# Substitutions in a minibinder against a DUF3293 protein

The target is a DUF3293 domain-containing protein from Pseudomonadota.

Target sequence: MLAQTAIPAETIEAYLKTDYRFGQGTDLITLHINTRSEALSQLYTSSGYTCGAFITTYNPCGQAQSLATNEAAHARLREKLNTLSPRVIEGAGADPSRNWPEEKSFFALGIDLETAKSLSICYKQNAIVWVGADAVPKLILLR

Starting binder: MSFEEFARFVIERGRRAGLNIMVLRSGDDYYVIYVKADTLEVLGAKRFSSEEDVRRELEKALARIEAYARRR

The predicted pose of the binder on its target:
Amino acid sequence: MLAQTAIPAETIEAYLKTDYRFGQGTDLITLHINTRSEALSQLYTSSGYTCGAFITTYNPCGQAQSLATNEAAHARLREKLNTLSPRVIEGAGADPSRNWPEEKSFFALGIDLETAKSLSICYKQNAIVWVGADAVPKLILLR
Amino acid sequence: MSFEEFARFVIERGRRAGLNIMVLRSGDDYYVIYVKADTLEVLGAKRFSSEEDVRRELEKALARIEAYARRR
Repeated sequence: MLAQTAIPAETIEAYLKTDYRFGQGTDLITLHINTRSEALSQLYTSSGYTCGAFITTYNPCGQAQSLATNEAAHARLREKLNTLSPRVIEGAGADPSRNWPEEKSFFALGIDLETAKSLSICYKQNAIVWVGADAVPKLILLR
Repeated sequence: MSFEEFARFVIERGRRAGLNIMVLRSGDDYYVIYVKADTLEVLGAKRFSSEEDVRRELEKALARIEAYARRR
């Protein structure tokens, strides 16, 4: 009757409110969906790249996994991303309301949207965050 | 027009303009989620506690859909 998605509505809302962080210390960048990131724009300028994706392997389909399983998948994703992106930066998605635990992630600089989508589908993720030249992060549904 | 008929009308008008409007219920909450049909980019989501509030949101959405369609 009404339009539907396989992803729960509250999950989409949570994704829109998530802090997407990468880097460390004074180089930490925090992204928010639909909000331009001046810091990322500056990184794009200094690096010469104009796109990137925030990618995780934690908790496929939103289903919790053991820390060991998540850490092993994270390490394998790092290896794969290093073959596809000139610069892979450690990151994490954090729930500012603390309703779910922080999920380790990467920001892969210079990876195109279709490559990022294909990879995240292989890891059974509901969505990805992709950021083009305008430095405005976009939440893109995969299901 | 009933709420369901009105919602269906707005959703179909959105679809013709390249906008997927999803009206979803979870527990006592209603969600209206806006997604670009071609890219599946989520443009926004709003949560409401009543059908009356959702109807008012959909009235605003219809106006935006009609303005968007004129730009094409």

All structures and outcomes here come from computed predictions, with no affinity measured.

## Step 1: L43I + A45K

Both positions lie in the binder's third strand. L43 hydrogen-bonds through its backbone to target N34, and A45 grazes target L16.

The variant is a much poorer predicted binder, and the starting design remains the template. No reliable bound arrangement emerges. A charged lysine may be unwelcome beside the nonpolar L16, but this step cannot separate the two substitutions.

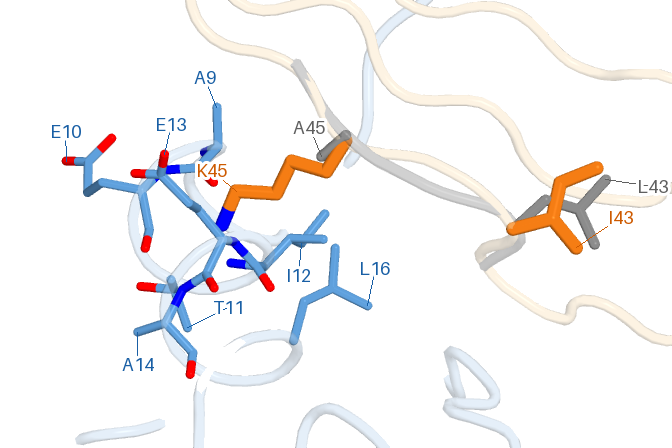
L43I + A45K overlaid on the template's pose near target I12, E13 and L16, with old side chains gray, new ones orange and target residues blue. The close-ups each come from a single predicted structure, whose polar contacts are dashed; the text follows the consensus of the predictions, so the two can differ.

## Step 2: Y31D

Y31, in the binder's second strand, rests against A9, E10 and E13 of a target helix.

Predicted binding is far weaker, and the binder cannot be placed with confidence. Aspartate removes a broad ring and brings negative charge toward two glutamates, so lost packing and repulsion probably both contribute.

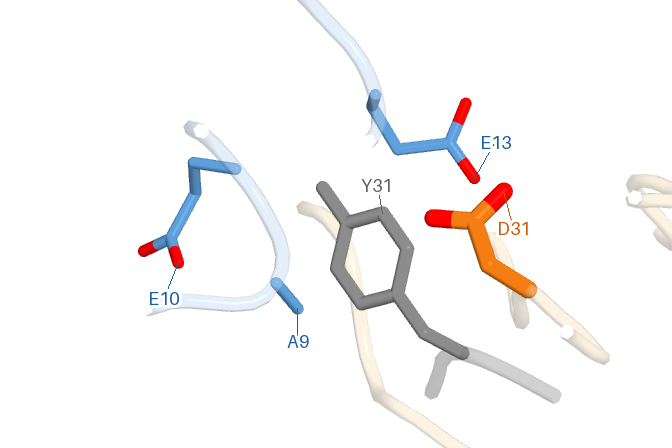
Y31D with target A9, E10 and E13.

## Step 3: E4Q + L43F

E4, in the binder's first helix, has no consistent target partner, while L43 makes the backbone hydrogen bond to target N34.

Together they give a much poorer predicted binder. Q4 also lacks a partner, F43 only brushes N34, and binder I33 loses target A9. The missing hydrogen bond is a plausible cause, though neither substitution is isolated.

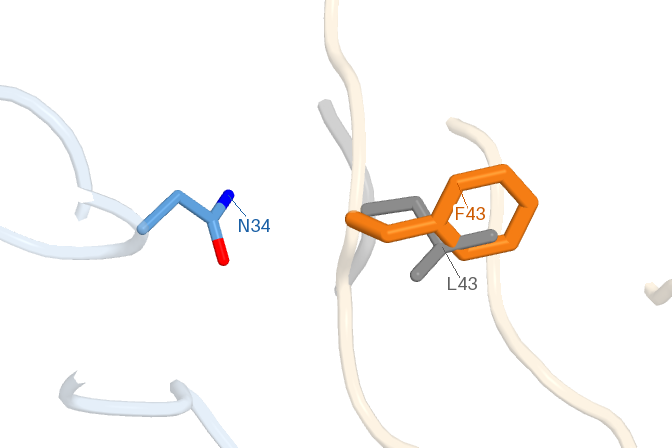
L43F with target N34.

## Step 4: V42I

Binder loop residue V42 nestles among target I12, L16, L139 and L141, and forms a backbone-to-backbone hydrogen bond with L139.

Adding just one carbon makes predicted binding far weaker. I42 keeps all those interactions, so the contacts do not explain the loss. Even a conservative substitution can be costly at a hydrophobic patch.

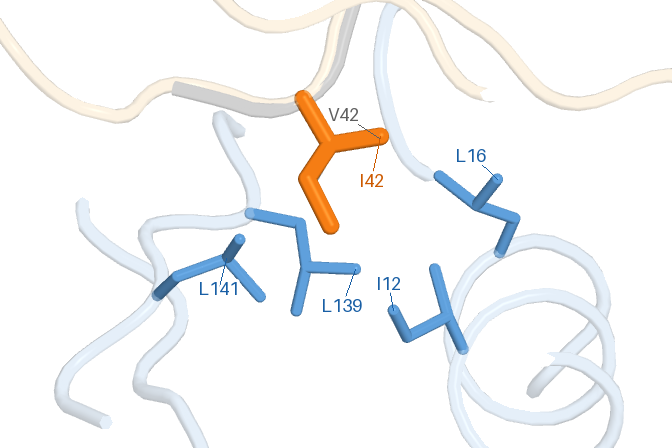
V42I with target I12, L16, L139 and L141.

## Step 5: L43I

This time L43, whose backbone bonds to target N34, changes alone.

The result is a poorer predicted binder. I43 merely skims N34, without the hydrogen bond. As with phenylalanine, a different side chain may shift the backbone that makes this bond. The larger loss in step 1 suggests that A45K did additional harm there.

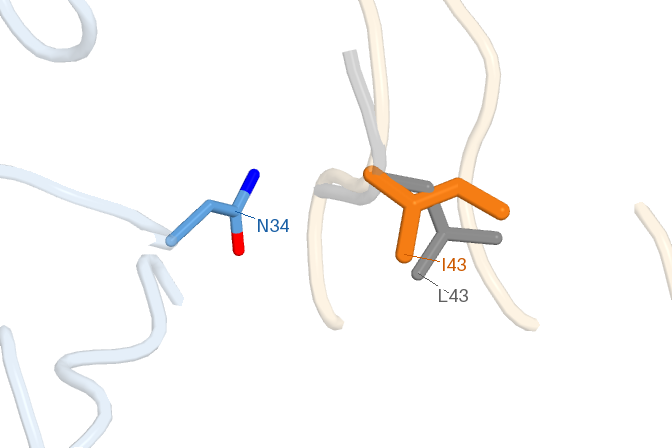
L43I with target N34.

## Step 6: Y31K + I33Y

These second-strand residues face the target helix, Y31 touching A9, E10 and E13, and I33 touching A9 and I12.

Predicted binding is weaker. K31 keeps A9 and forms a salt bridge with E13. Y33 lies against I12 and E13, hydrogen-bonding to E13 and the A9 backbone, and binder T39 reaches target L113. However, binder V42 loses L16, L43 loses its N34 bond, and R47 loses its salt bridge with E13. The new polar contacts seem to displace existing ones rather than add to them.

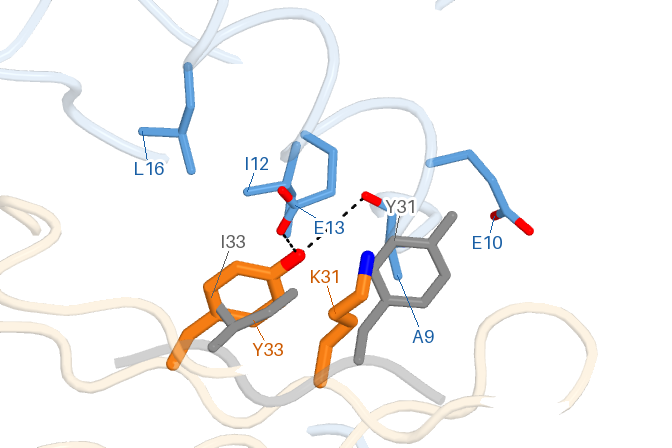
Y31K + I33Y with target A9, E10, I12, E13 and L16.

## Step 7: R8M

R8 sits in the binder's first helix without a persistent target contact.

Predicted binding is essentially unchanged, and the template keeps arginine. M8 finds no steady partner either, which probably explains why removing the charge matters so little.

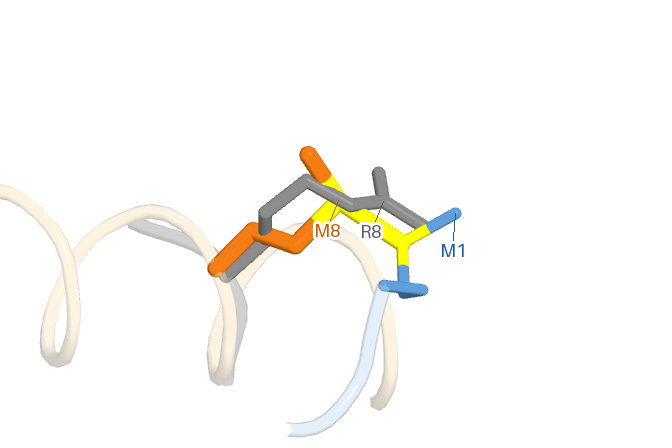
R8M with target M1.

## Step 8: L24Y

L24, in the loop after the binder's first strand, leans on target A9.

The variant is a comparable predicted binder and is not carried forward. Y24 touches target Q4, T5 and A9 and hydrogen-bonds to the T5 backbone. The ring appears to have room, but the extra contacts bring no evident benefit.

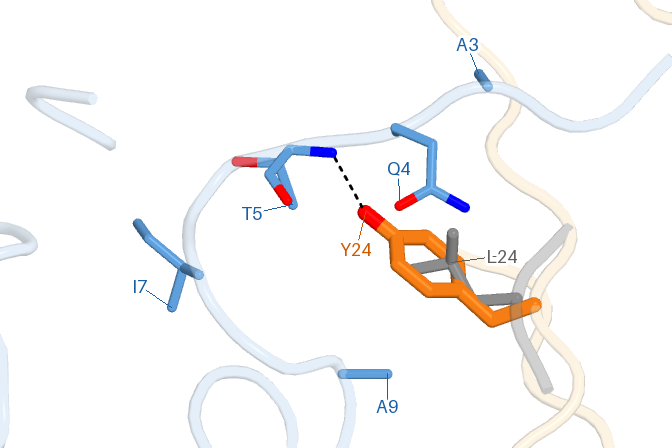
L24Y with target Q4, T5 and A9.

## Step 9: M22Y

M22, in the binder's first strand, contacts T5 in the target's N-terminal loop.

Tyrosine makes a better predicted binder, and this becomes the template. Y22 still touches T5, so there is no new partner to explain the gain. A flat, rigid ring may support the loop better than flexible methionine does.

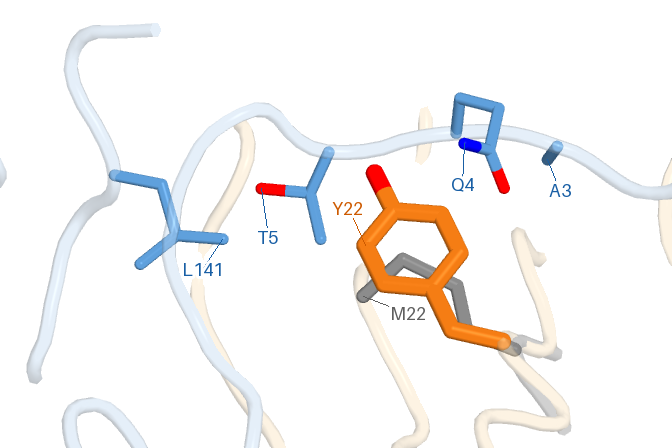
M22Y with target A3, Q4, T5 and L141.

## Step 10: I11T + V42Y

Binder I11, in the first helix, lightly touches target L2. V42 occupies the patch formed by target I12, L16, L139 and L141.

Predicted binding is weaker than the template's. T11 grazes L2 and A3, and Y42 retains valine's partners and the L139 backbone bond. Elsewhere, binder L24 gains target T5, T39 gains L113, and D38 makes a backbone hydrogen bond to K117. Meanwhile, binder Y31 loses target E10, and I33 loses A9 and I12. The binder may be shifting away from the helix, though either substitution could be responsible.

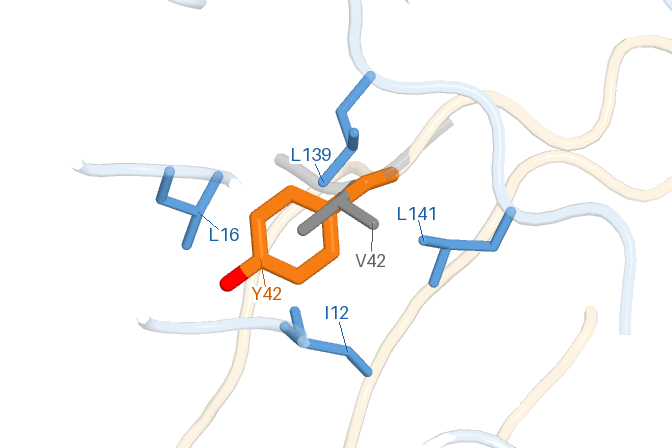
V42Y with target I12, L16, L139 and L141.

## Step 11: A45L

The methyl group of A45, in the binder's third strand, only just reaches target L16.

With leucine, predicted binding is stronger, and the substitution joins M22Y in the template. L45 fits against target I12, E13 and L16, although binder Y31 gives up E10 and E13. Leucine likely fills space that alanine leaves open. The contrast with lysine in step 1 suggests that the added bulk should be nonpolar.

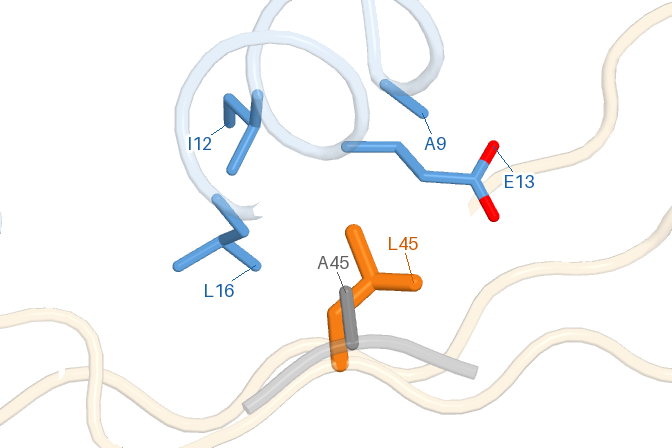
A45L with target A9, I12, E13 and L16.

## Step 12: R8P

In the current template, binder helix residue R8 makes glancing contact with target M1.

The variant is neither a better nor a poorer predicted binder, so R8 stays. P8 has no lasting target contact, again suggesting a peripheral position. Proline tends to disrupt helices, so this result is no assurance about folding.

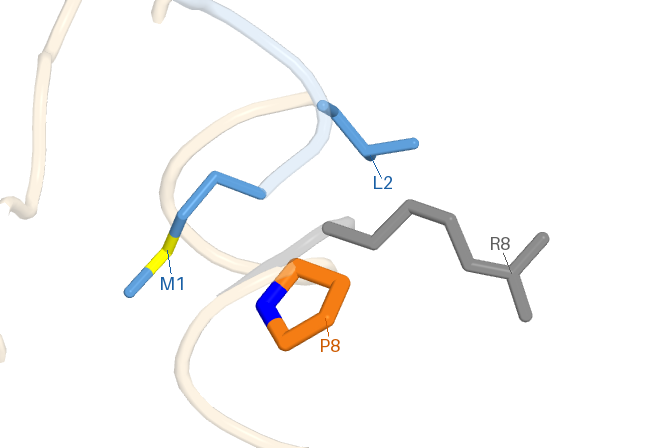
R8P with target M1 and L2.

## Step 13: L24P + L40Q

Both are binder loop positions. L24 touches target A9, while L40 lies against target L141 and shares a backbone-to-backbone hydrogen bond with it.

This pair yields a better predicted binder, and both enter the template. P24 and Q40 preserve those interactions. In addition, binder A7 meets target L2, R47 packs against E13, and V23 gains a backbone-to-backbone hydrogen bond with A3. Proline may hold neighboring V23 in a shape suited to that bond, but the credit cannot be divided between the substitutions.

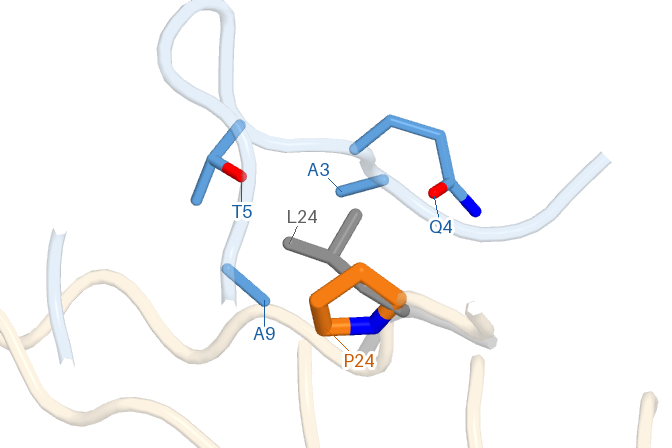
L24P with target A3, Q4, T5 and A9.

## Step 14: E41D

Binder loop residue E41 lies across K138 and I140 of a target strand.

Predicted binding stays about level, and the template retains glutamate. The shorter D41 keeps K138 but not I140. Binder Q40 stops packing against L141, while V42 gains a backbone hydrogen bond to target N34. These changes may offset one another.

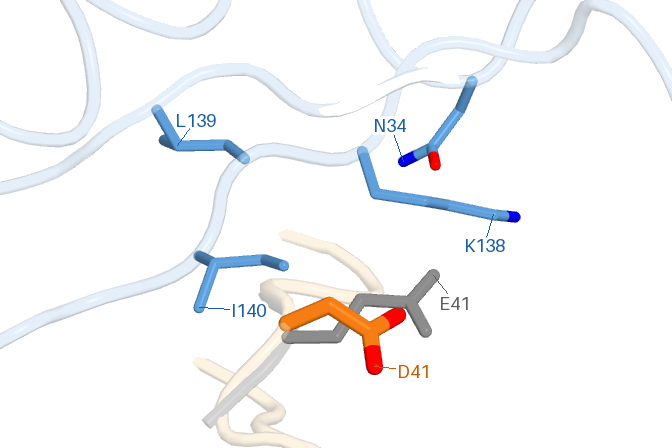
E41D with target N34, K138, L139 and I140.

## Step 15: S26N

S26, in a binder loop, hydrogen-bonds to target E10.

Asparagine gives a similar predicted binder and is not adopted. N26 also bonds to E10, suggesting that either small donor can serve. Binder V23 loses its backbone bond to target A3 without an evident penalty, so that bond alone may not explain step 13.

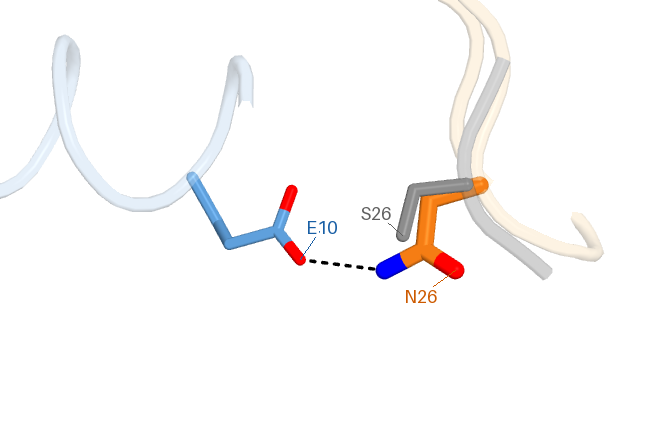
S26N with target E10.

## Step 16: I21E

I21, in the binder's first strand, has only marginal contact with target A3.

Predicted binding is far weaker, and the template stands. E21 still grazes A3, and binder R47 no longer packs against target E13, which hardly accounts for so large a drop. Isoleucine may support the binder's own core, where a charge would be disruptive.

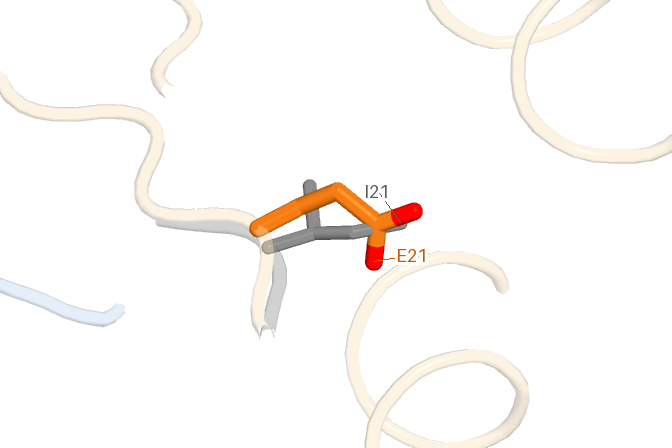
I21E, with no target residue near enough to be drawn.

## The final design

The best design is the template from step 13, carrying M22Y + L24P + L40Q + A45L. It is a much better predicted binder than the start, with a confidently modelled interface.

Final binder: MSFEEFARFVIERGRRAGLNIYVPRSGDDYYVIYVKADTQEVLGLKRFSSEEDVRRELEKALARIEAYARRR

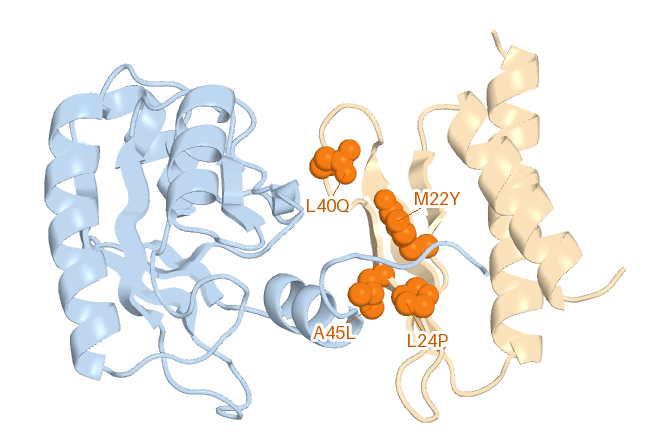
The final complex, with the target pale blue, the binder pale orange and side chains that differ from the start as orange spheres.

## What this target wants from a binder

The predictions favor nonpolar coverage of target I12, L16, L139 and L141, with valine at binder position 42 and leucine at 45. Backbone hydrogen bonds from binder positions 40 and 42 to target L141 and L139 accompany this packing, and leucine is the preferred residue tried at 43.

Along the target's N-terminal loop, they favor tyrosine at binder position 22, which ends up against A3, Q4 and T5, while binder A7 and V23 cover L2. Binder P24 and Q40 are supported only as a pair.

At the target helix, the favored design keeps binder Y31 and I33 against A9, a small hydrogen-bond donor at 26 for E10, and R47 paired with E13, despite the like charge of target K17 nearby. Binder position 8 is tolerant, and either acidic residue serves at 41.

The predictions argue against acidic residues at binder positions 21 and 31, isoleucine at 42 or 43, and probably lysine at 45. Extra hydrogen bonds or salt bridges are no sure gain, especially when they displace existing contacts.